# Fitting a nanobody to a TnsA endonuclease domain

The surface this nanobody covers is a stretch of β-strands and adjoining loops, where aliphatic and aromatic side chains lie among charged ones. It belongs to a TnsA endonuclease N-terminal domain-containing protein from Paenibacillus.

Target sequence: MRHYQLPYTPIVMPRSKKYGNNYWNSKGPKVDRDVILYSDLEYDHWVRIETTPDVIEYCEQPLEITYVLNDKQHRTIFDMCELHRNGSRIFVEVKYEKT

Starting nanobody: QVQLVESGGGSVQAGGSLRLSCAASGNTSRIYNLGWFRQAPGKEREGVAALSIFFGSTYYADSVKGRFTVSLDNAKNTVYLQMNSLKPEDTALYYCAATKRVIEGDPGYPGFYDYWGQGTQVTVSA

Backbone model:
């Protein structure tokens, strides 16, 4: 069993909510598991972080944040959480989170 | 694309004050961190002060705590650095930087920032 420093489990999107039928399922060397990505932009970002030495671990679709602004509920999902070798966690949004 | 323009640099005697400004323009939505960095000749760029808009918190390097204050005017898309009790060792080229990433950890690390201004010179004479 692999032990991860990041406490997140990838949020899996239902098929009926896929963005343009783009769907990637690839083995992620840094996390030693299958990684599911829902757009070409997410895939391109993933390739970049897999080849960036200072990123030591990551989790796709790590969490959804819900907040209230002006009595209206808003949501955002970060597309990636990246763990840097200096211990920082970096949360990234890619364009397709707003459908 | 985000553009950052610094102003307010100059020469001042030790003990004096300066206020730097950084105006942000372009696609400024979802900027989650803003910061001030400095680089003296022959040294690496270092974080001075930063704001996390997502967490509502501030960061200061130990060397400037109690002397420098970072602040944001959202209406003007402008971040400020108030520098008081200036010392000759504060002499450097000061940069404004921004990122659309949310940083949990070290907001003073230059490698987390995507957008950079051209810099404004601060010179503090003894």
């Amino acid at each position: 069993m692999r032990h991860y420093q990041l406490p997140y489990t990838p949020i899996v999107m239902p098929r009926s909510k896929k963005y343009g039928n783009n769907y990637w399922n690839s083995k992620g060397p840094k996390v030693d598991r299958d990684v599911i990505l829902y757009s070409d932009l997410e895939y391109d970002h993933w390739v970049r972080i897999e080849t960036t030495p200072d990123v030591i671990e990551y989790c796709e679709q790590p969490l959804e944040i819900t907040y209230v602004l002006n009595d209206k509920q808003h949501r955002t999902i970060f597309d990636m959480c990246e763990l840097h070798r200096n211990g920082s966690r970096i949360f990234v949004e890619v364009k397709y989170e707003k459908t | 694309q985000v553009q950052l323009v610094e102003s307010g640099g100059g020469s001042v005697q030790a003990g004096g004050s300066l206020r730097l400004s950084c105006a942000a323009s372009g696609n400024t939505s979802r900027i989650y961190n803003l910061g001030w960095f400095r680089q003296a000749p022959g040294k690496e760029r270092e974080g001075v002060a930063a704001l996390s808009i997502f967490f509502g918190s501030t960061y200061y390097a130990d060397s400037v705590k109690g002397r420098f204050t970072v602040s944001l005017d959202n209406a003007k898309n402008t971040v400020y650095l108030q520098m008081n009790s200036l010392k000759p060792e504060d002499t450097a080229l000061y940069y404004c930087a921004a990122t659309k990433r949310v940083i949990e950890g070290d907001p003073g690390y230059p490698g987390f920032y995507d957008y950079w201004g051209q810099g404004t010179q601060v010179t503090v004479s003894a």

Residues are numbered sequentially along each chain, without an antibody numbering scheme. Every structure and every shift in binding here comes from computation rather than experiment.

At the start, the binder's CDR3 runs along a target strand, with V102 and E104 making backbone hydrogen bonds to target F91 and R89. In CDR1, R30 and Y32 engage target E93, while F54 in CDR2 rests on target I65 and F78. Each candidate is built on the best design so far, the incumbent, and compared with it.

## The CDR3 strand and its neighboring loops

What does I103F, in the binder's CDR3, do?

Result: The candidate ranks far lower. I103 sits against target I90, between the two backbone-paired residues, and with phenylalanine the binder cannot be placed reliably. The ring may fit poorly where isoleucine fits well.

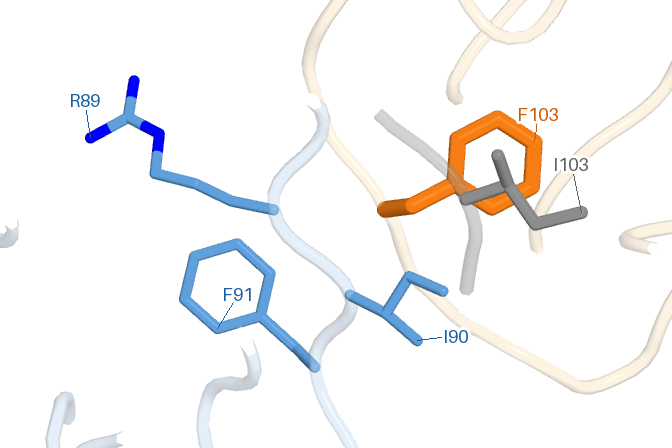
I103F beside target R89, I90 and F91, with the old side chain gray, the new one orange and the target's residues blue. Here and below, any dashes link polar atoms that lie close in one sampled model; the text counts only contacts that most of the models share.

How does Y32R in CDR1 compare?

Result: Predicted affinity is essentially unchanged. Tyrosine leans on target E93 and hydrogen-bonds to it, whereas arginine forms a salt bridge, apparently an even trade. The starting design remains the incumbent.

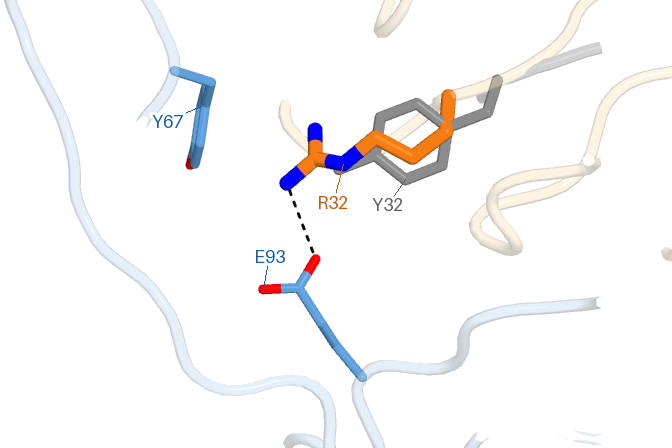
Y32R with target Y67 and E93.

Does G56R in CDR2 change the ranking?

Result: The candidate ranks about level and is not kept. Neither glycine nor arginine makes a lasting contact with the target.

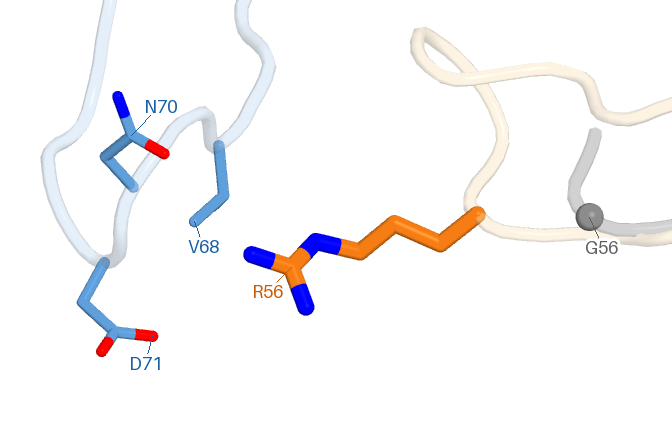
G56R with target V68, N70 and D71.

What follows from E104I in CDR3?

Result: The substitution is computed to be neutral and is set aside. Isoleucine preserves the backbone bond and packing with target R89 and also reaches F91. Binder V102 loses its own packing against F91, which may cancel the benefit.

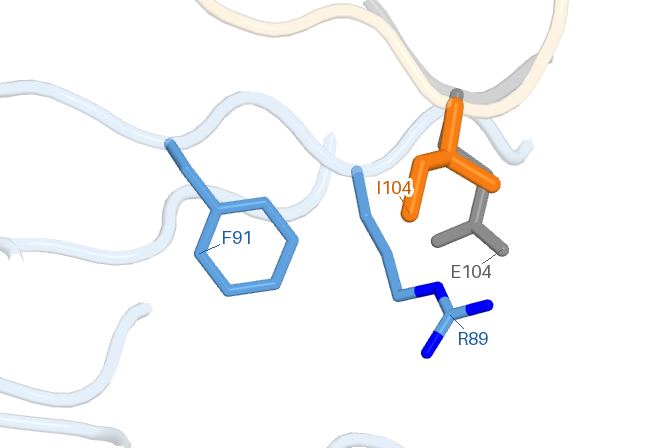
E104I with target R89 and F91.

How do G105V and Y109G fare together in CDR3?

Result: They bring a large predicted loss. G105 only grazes target S88, and Y109 lies against target H84; after the substitutions, no dependable binding mode emerges. Restricting the loop at 105 or removing the ring at 109 could each be responsible.

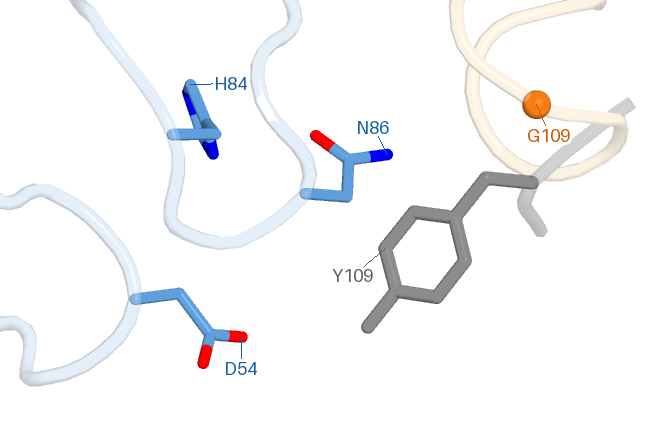
Y109G with target D54, H84 and N86.

What happens with I103Y?

Result: This candidate is far inferior by the score. Isoleucine's contact with target I90 gives way to an uncertain complex. Tyrosine behaves like phenylalanine, suggesting that a bulky ring does not suit this spot.

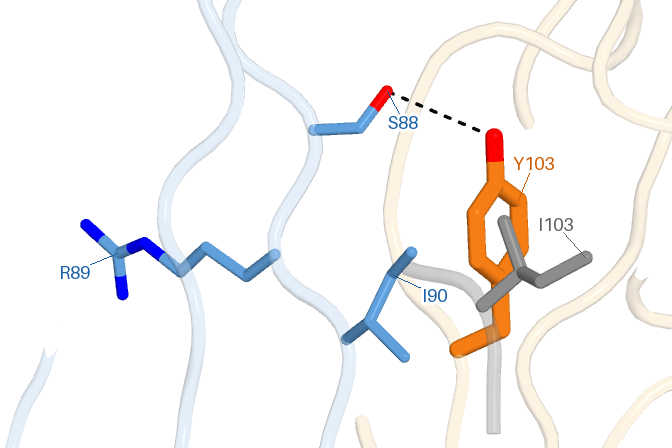
I103Y with target S88, R89 and I90.

Where does Y32K rank?

Result: It roughly ties with the incumbent, which stays. Lysine hardly reaches target E93, so the tyrosine's hydrogen bond to that residue seems dispensable.

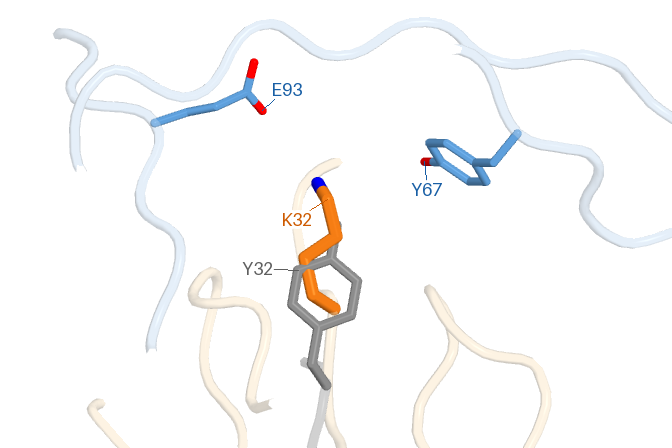
Y32K with target Y67 and E93.

What is the effect of R30N in CDR1 with D106R in CDR3?

Result: Predicted affinity decreases sharply. In the incumbent, R30 forms a salt bridge with target E93 and D106 has a backbone hydrogen bond to target S88. The candidate has no trustworthy docked position, and either substitution could be the cause.

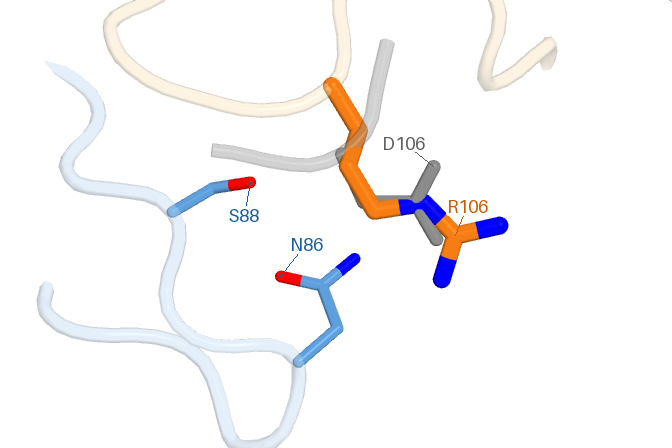
D106R with target N86 and S88.

## The hydrophobic patches around target F78 and I90

What does V102W do in CDR3?

Result: The candidate ranks higher and becomes the incumbent. Like valine, tryptophan contacts target F78 and F91 and holds the backbone bond to F91, but its broad ring probably covers these phenylalanines more fully. Binder Y32 also gains packing against target F78, and binder F54 against target Y67.

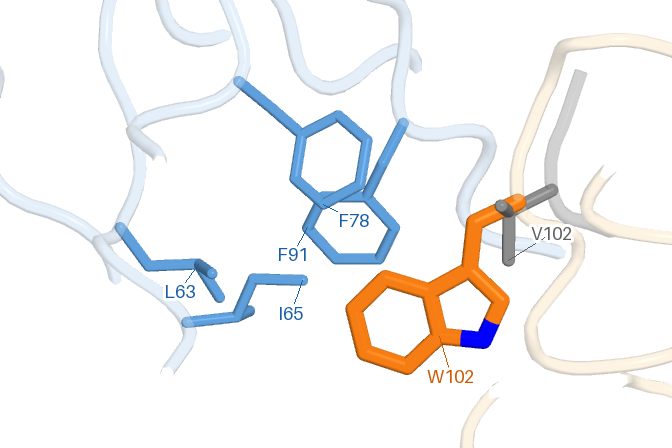
V102W with target L63, I65, F78 and F91.

With W102 in place, how does F112N in CDR3 fare?

Result: It is computed to be strongly unfavorable. F112 nestles against target H84, S88 and I90, and the asparagine variant finds no convincing placement. A small polar amide presumably cannot replace that nonpolar surface.

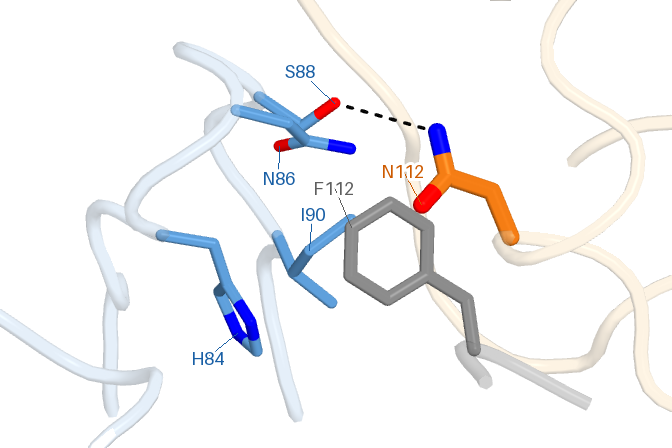
F112N with target H84, N86, S88 and I90.

What comes of D106W?

Result: The predicted loss is large. Aspartate's backbone hydrogen bond to target S88 disappears, and tryptophan merely brushes that residue. This part of the loop may need a small or acidic side chain, which would also fit the pair containing D106R.

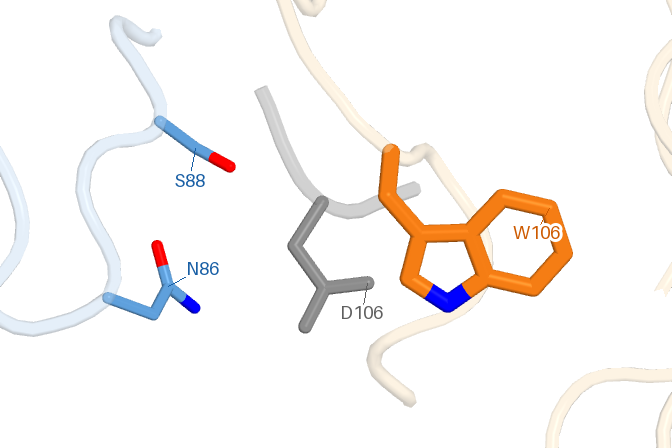
D106W with target N86 and S88.

How does Y32W combine with F112V?

Result: Predicted affinity holds about steady, and neither substitution is kept. Position 32 leaves target E93 and adds I65 and Y67 to its contact with F78. V112 retains target I90 but gives up H84 and S88. Elsewhere, binder R30 and K100 reach target Y96, binder R101 forms a salt bridge with target E97, and binder D106 loses its bond to S88. Gains and losses may balance.

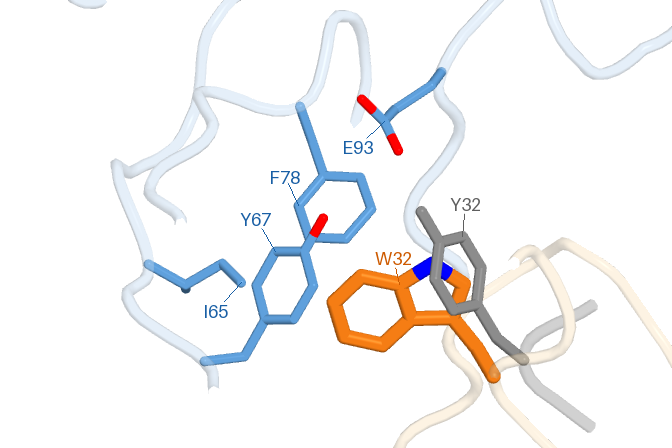
Y32W with target I65, Y67, F78 and E93.

What about I103T, a smaller branched side chain?

Result: The candidate ranks much lower. Isoleucine's packing against target I90 is replaced by a complex too uncertain to interpret. Since both larger rings and this smaller, polar residue fare badly, the position seems to need isoleucine's shape as well as its hydrophobicity.

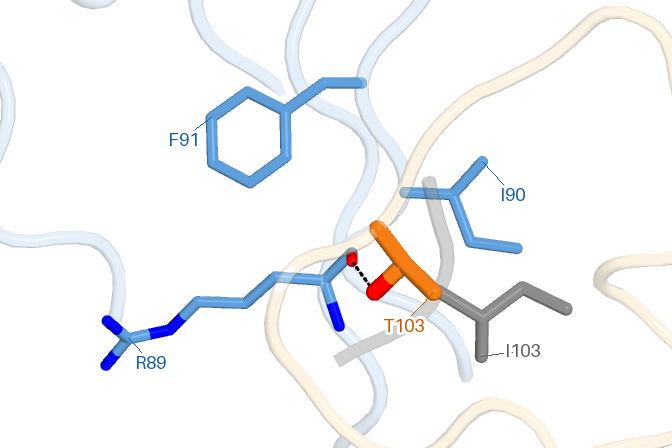
I103T with target R89, I90 and F91.

## The strands carrying target Y67 and F91

What happens when I53R in CDR2 accompanies E104I?

Result: The pair is superior by the score, and both are carried forward. I53 has no stable target contact, while R53 just skims target L69. In this background E104 already touches target F91; isoleucine keeps that contact and the backbone bond to R89, and adds packing against R89. Binder F55 and N74 gain contacts with target Y67 and L69, respectively, as binder R101 and Y109 lose theirs with V92 and H84. E104I alone is neutral before W102 arrives, so the gain could come from R53, the changed background or the combination.

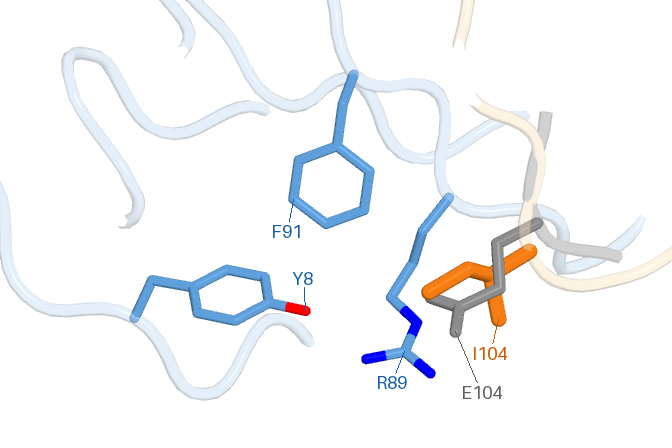
E104I with target Y8, R89 and F91.

What does removing a hydroxyl with Y32F do?

Result: Predicted affinity increases, and F32 joins the incumbent. The ring gives up target E93, keeps Y67 and F78, and adds I65. Without the hydroxyl, it probably settles more easily into this nonpolar patch. Binder R30 gains a hydrogen bond to target Y67 and, along with K100, meets target Y96. Binder N74 loses its contact with L69, and K100 loses a salt bridge with target E97.

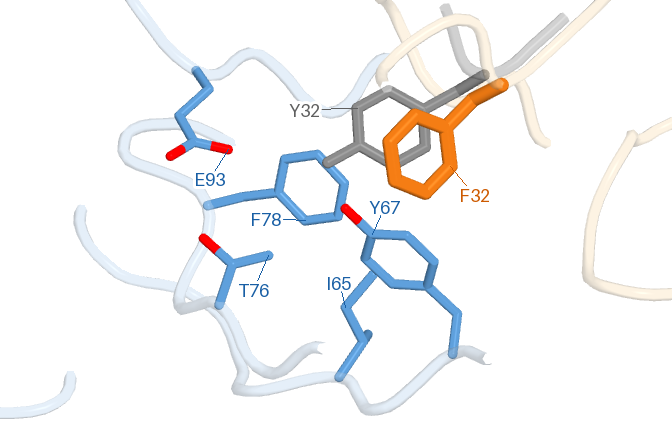
Y32F with target I65, Y67, T76, F78 and E93.

How do F54Y in CDR2 and I104D in CDR3 compare with the incumbent?

Result: Together they rank lower. Either ring at 54 lies against target Y67 and L69. D104 keeps the backbone bond and gains a salt bridge with target R89, but loses F91. Binder R30 loses its bond to Y67 and approaches the like charge of target K95, and both R30 and K100 leave Y96. The new salt bridge apparently does not repay these costs, though neither substitution can be singled out.

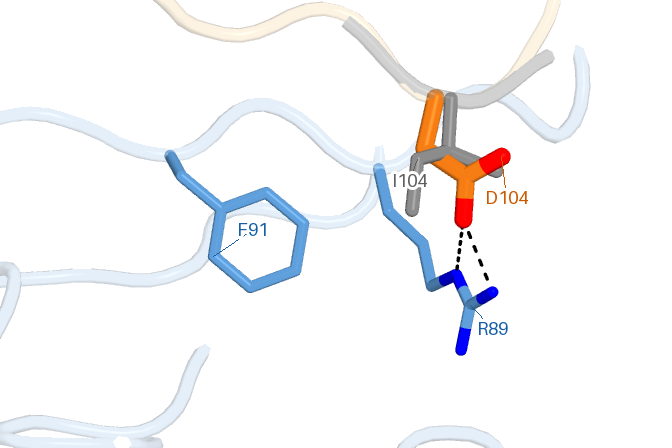
I104D with target R89 and F91.

What do the adjacent substitutions I104V and G105T yield?

Result: They are computed to be unfavorable. Valine keeps isoleucine's contacts with target R89 and F91. Where glycine scarcely meets S88, threonine hydrogen-bonds with target G87, S88 and R89. Binder F54 gains target V68, but binder R101 loses I90 and D106 loses its bond to S88. The loop may be shifting at some cost; the contacts alone do not explain the decline.

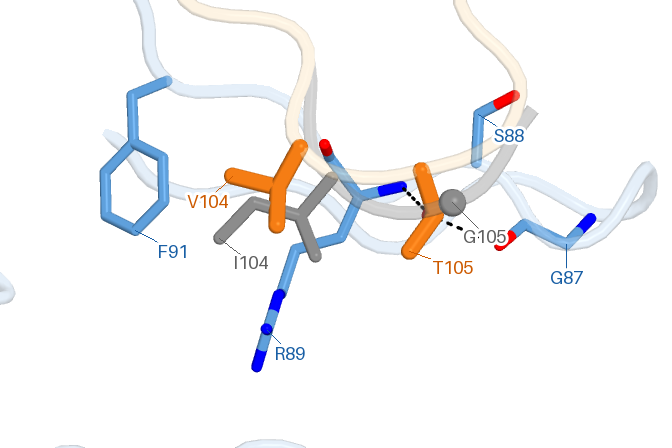
I104V and G105T with target G87, S88, R89 and F91.

How does R30Y fare alongside I103H?

Result: Predicted affinity decreases steeply. The incumbent's R30 engages target Y67, E93 and Y96, and I103 rests on I90, whereas the candidate's bound arrangement is unresolved. The other variants at 103 make histidine a plausible cause, but losing the arginine may matter too.

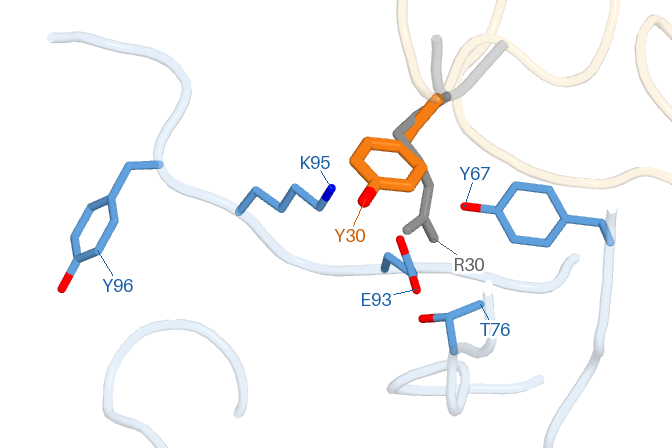
R30Y with target Y67, T76, E93, K95 and Y96.

## The whole interface

The best design carries Y32F, I53R, V102W and E104I. It ranks far higher than the start, and its interface is predicted with confidence.

Final nanobody: QVQLVESGGGSVQAGGSLRLSCAASGNTSRIFNLGWFRQAPGKEREGVAALSRFFGSTYYADSVKGRFTVSLDNAKNTVYLQMNSLKPEDTALYYCAATKRWIIGDPGYPGFYDYWGQGTQVTVSA

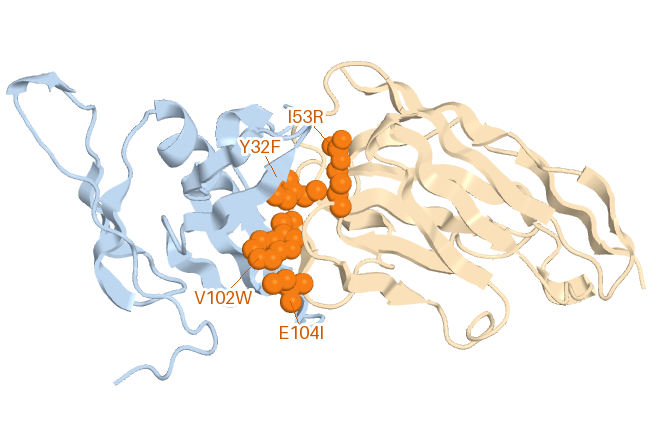
The final complex, with the target pale blue, the binder pale orange and the side chains that differ from the start as orange spheres.

The predictions favor a CDR3 that pairs its backbone with target R89 and F91 and presents nonpolar side chains along that strand. Tryptophan at binder position 102 covers target I65, F78 and F91, and isoleucine at 103 sits against I90. Isoleucine also appears to suit 104, although its gain comes only together with R53. Beside this strand, the predictions favor phenylalanine at binder position 32, which joins F54 and F55 around target Y67.

They also favor keeping binder D106 by target S88 and a hydrophobic residue at 112 against I90. Binder R30, G105 and Y109 are sensible to retain, though the evidence comes only from paired substitutions. The changes to avoid are aromatic or polar residues at 103, bulk at 106 and a small polar residue at 112. Added salt bridges and hydrogen bonds do not reliably raise predicted affinity on this surface, where the clearest gains accompany nonpolar packing.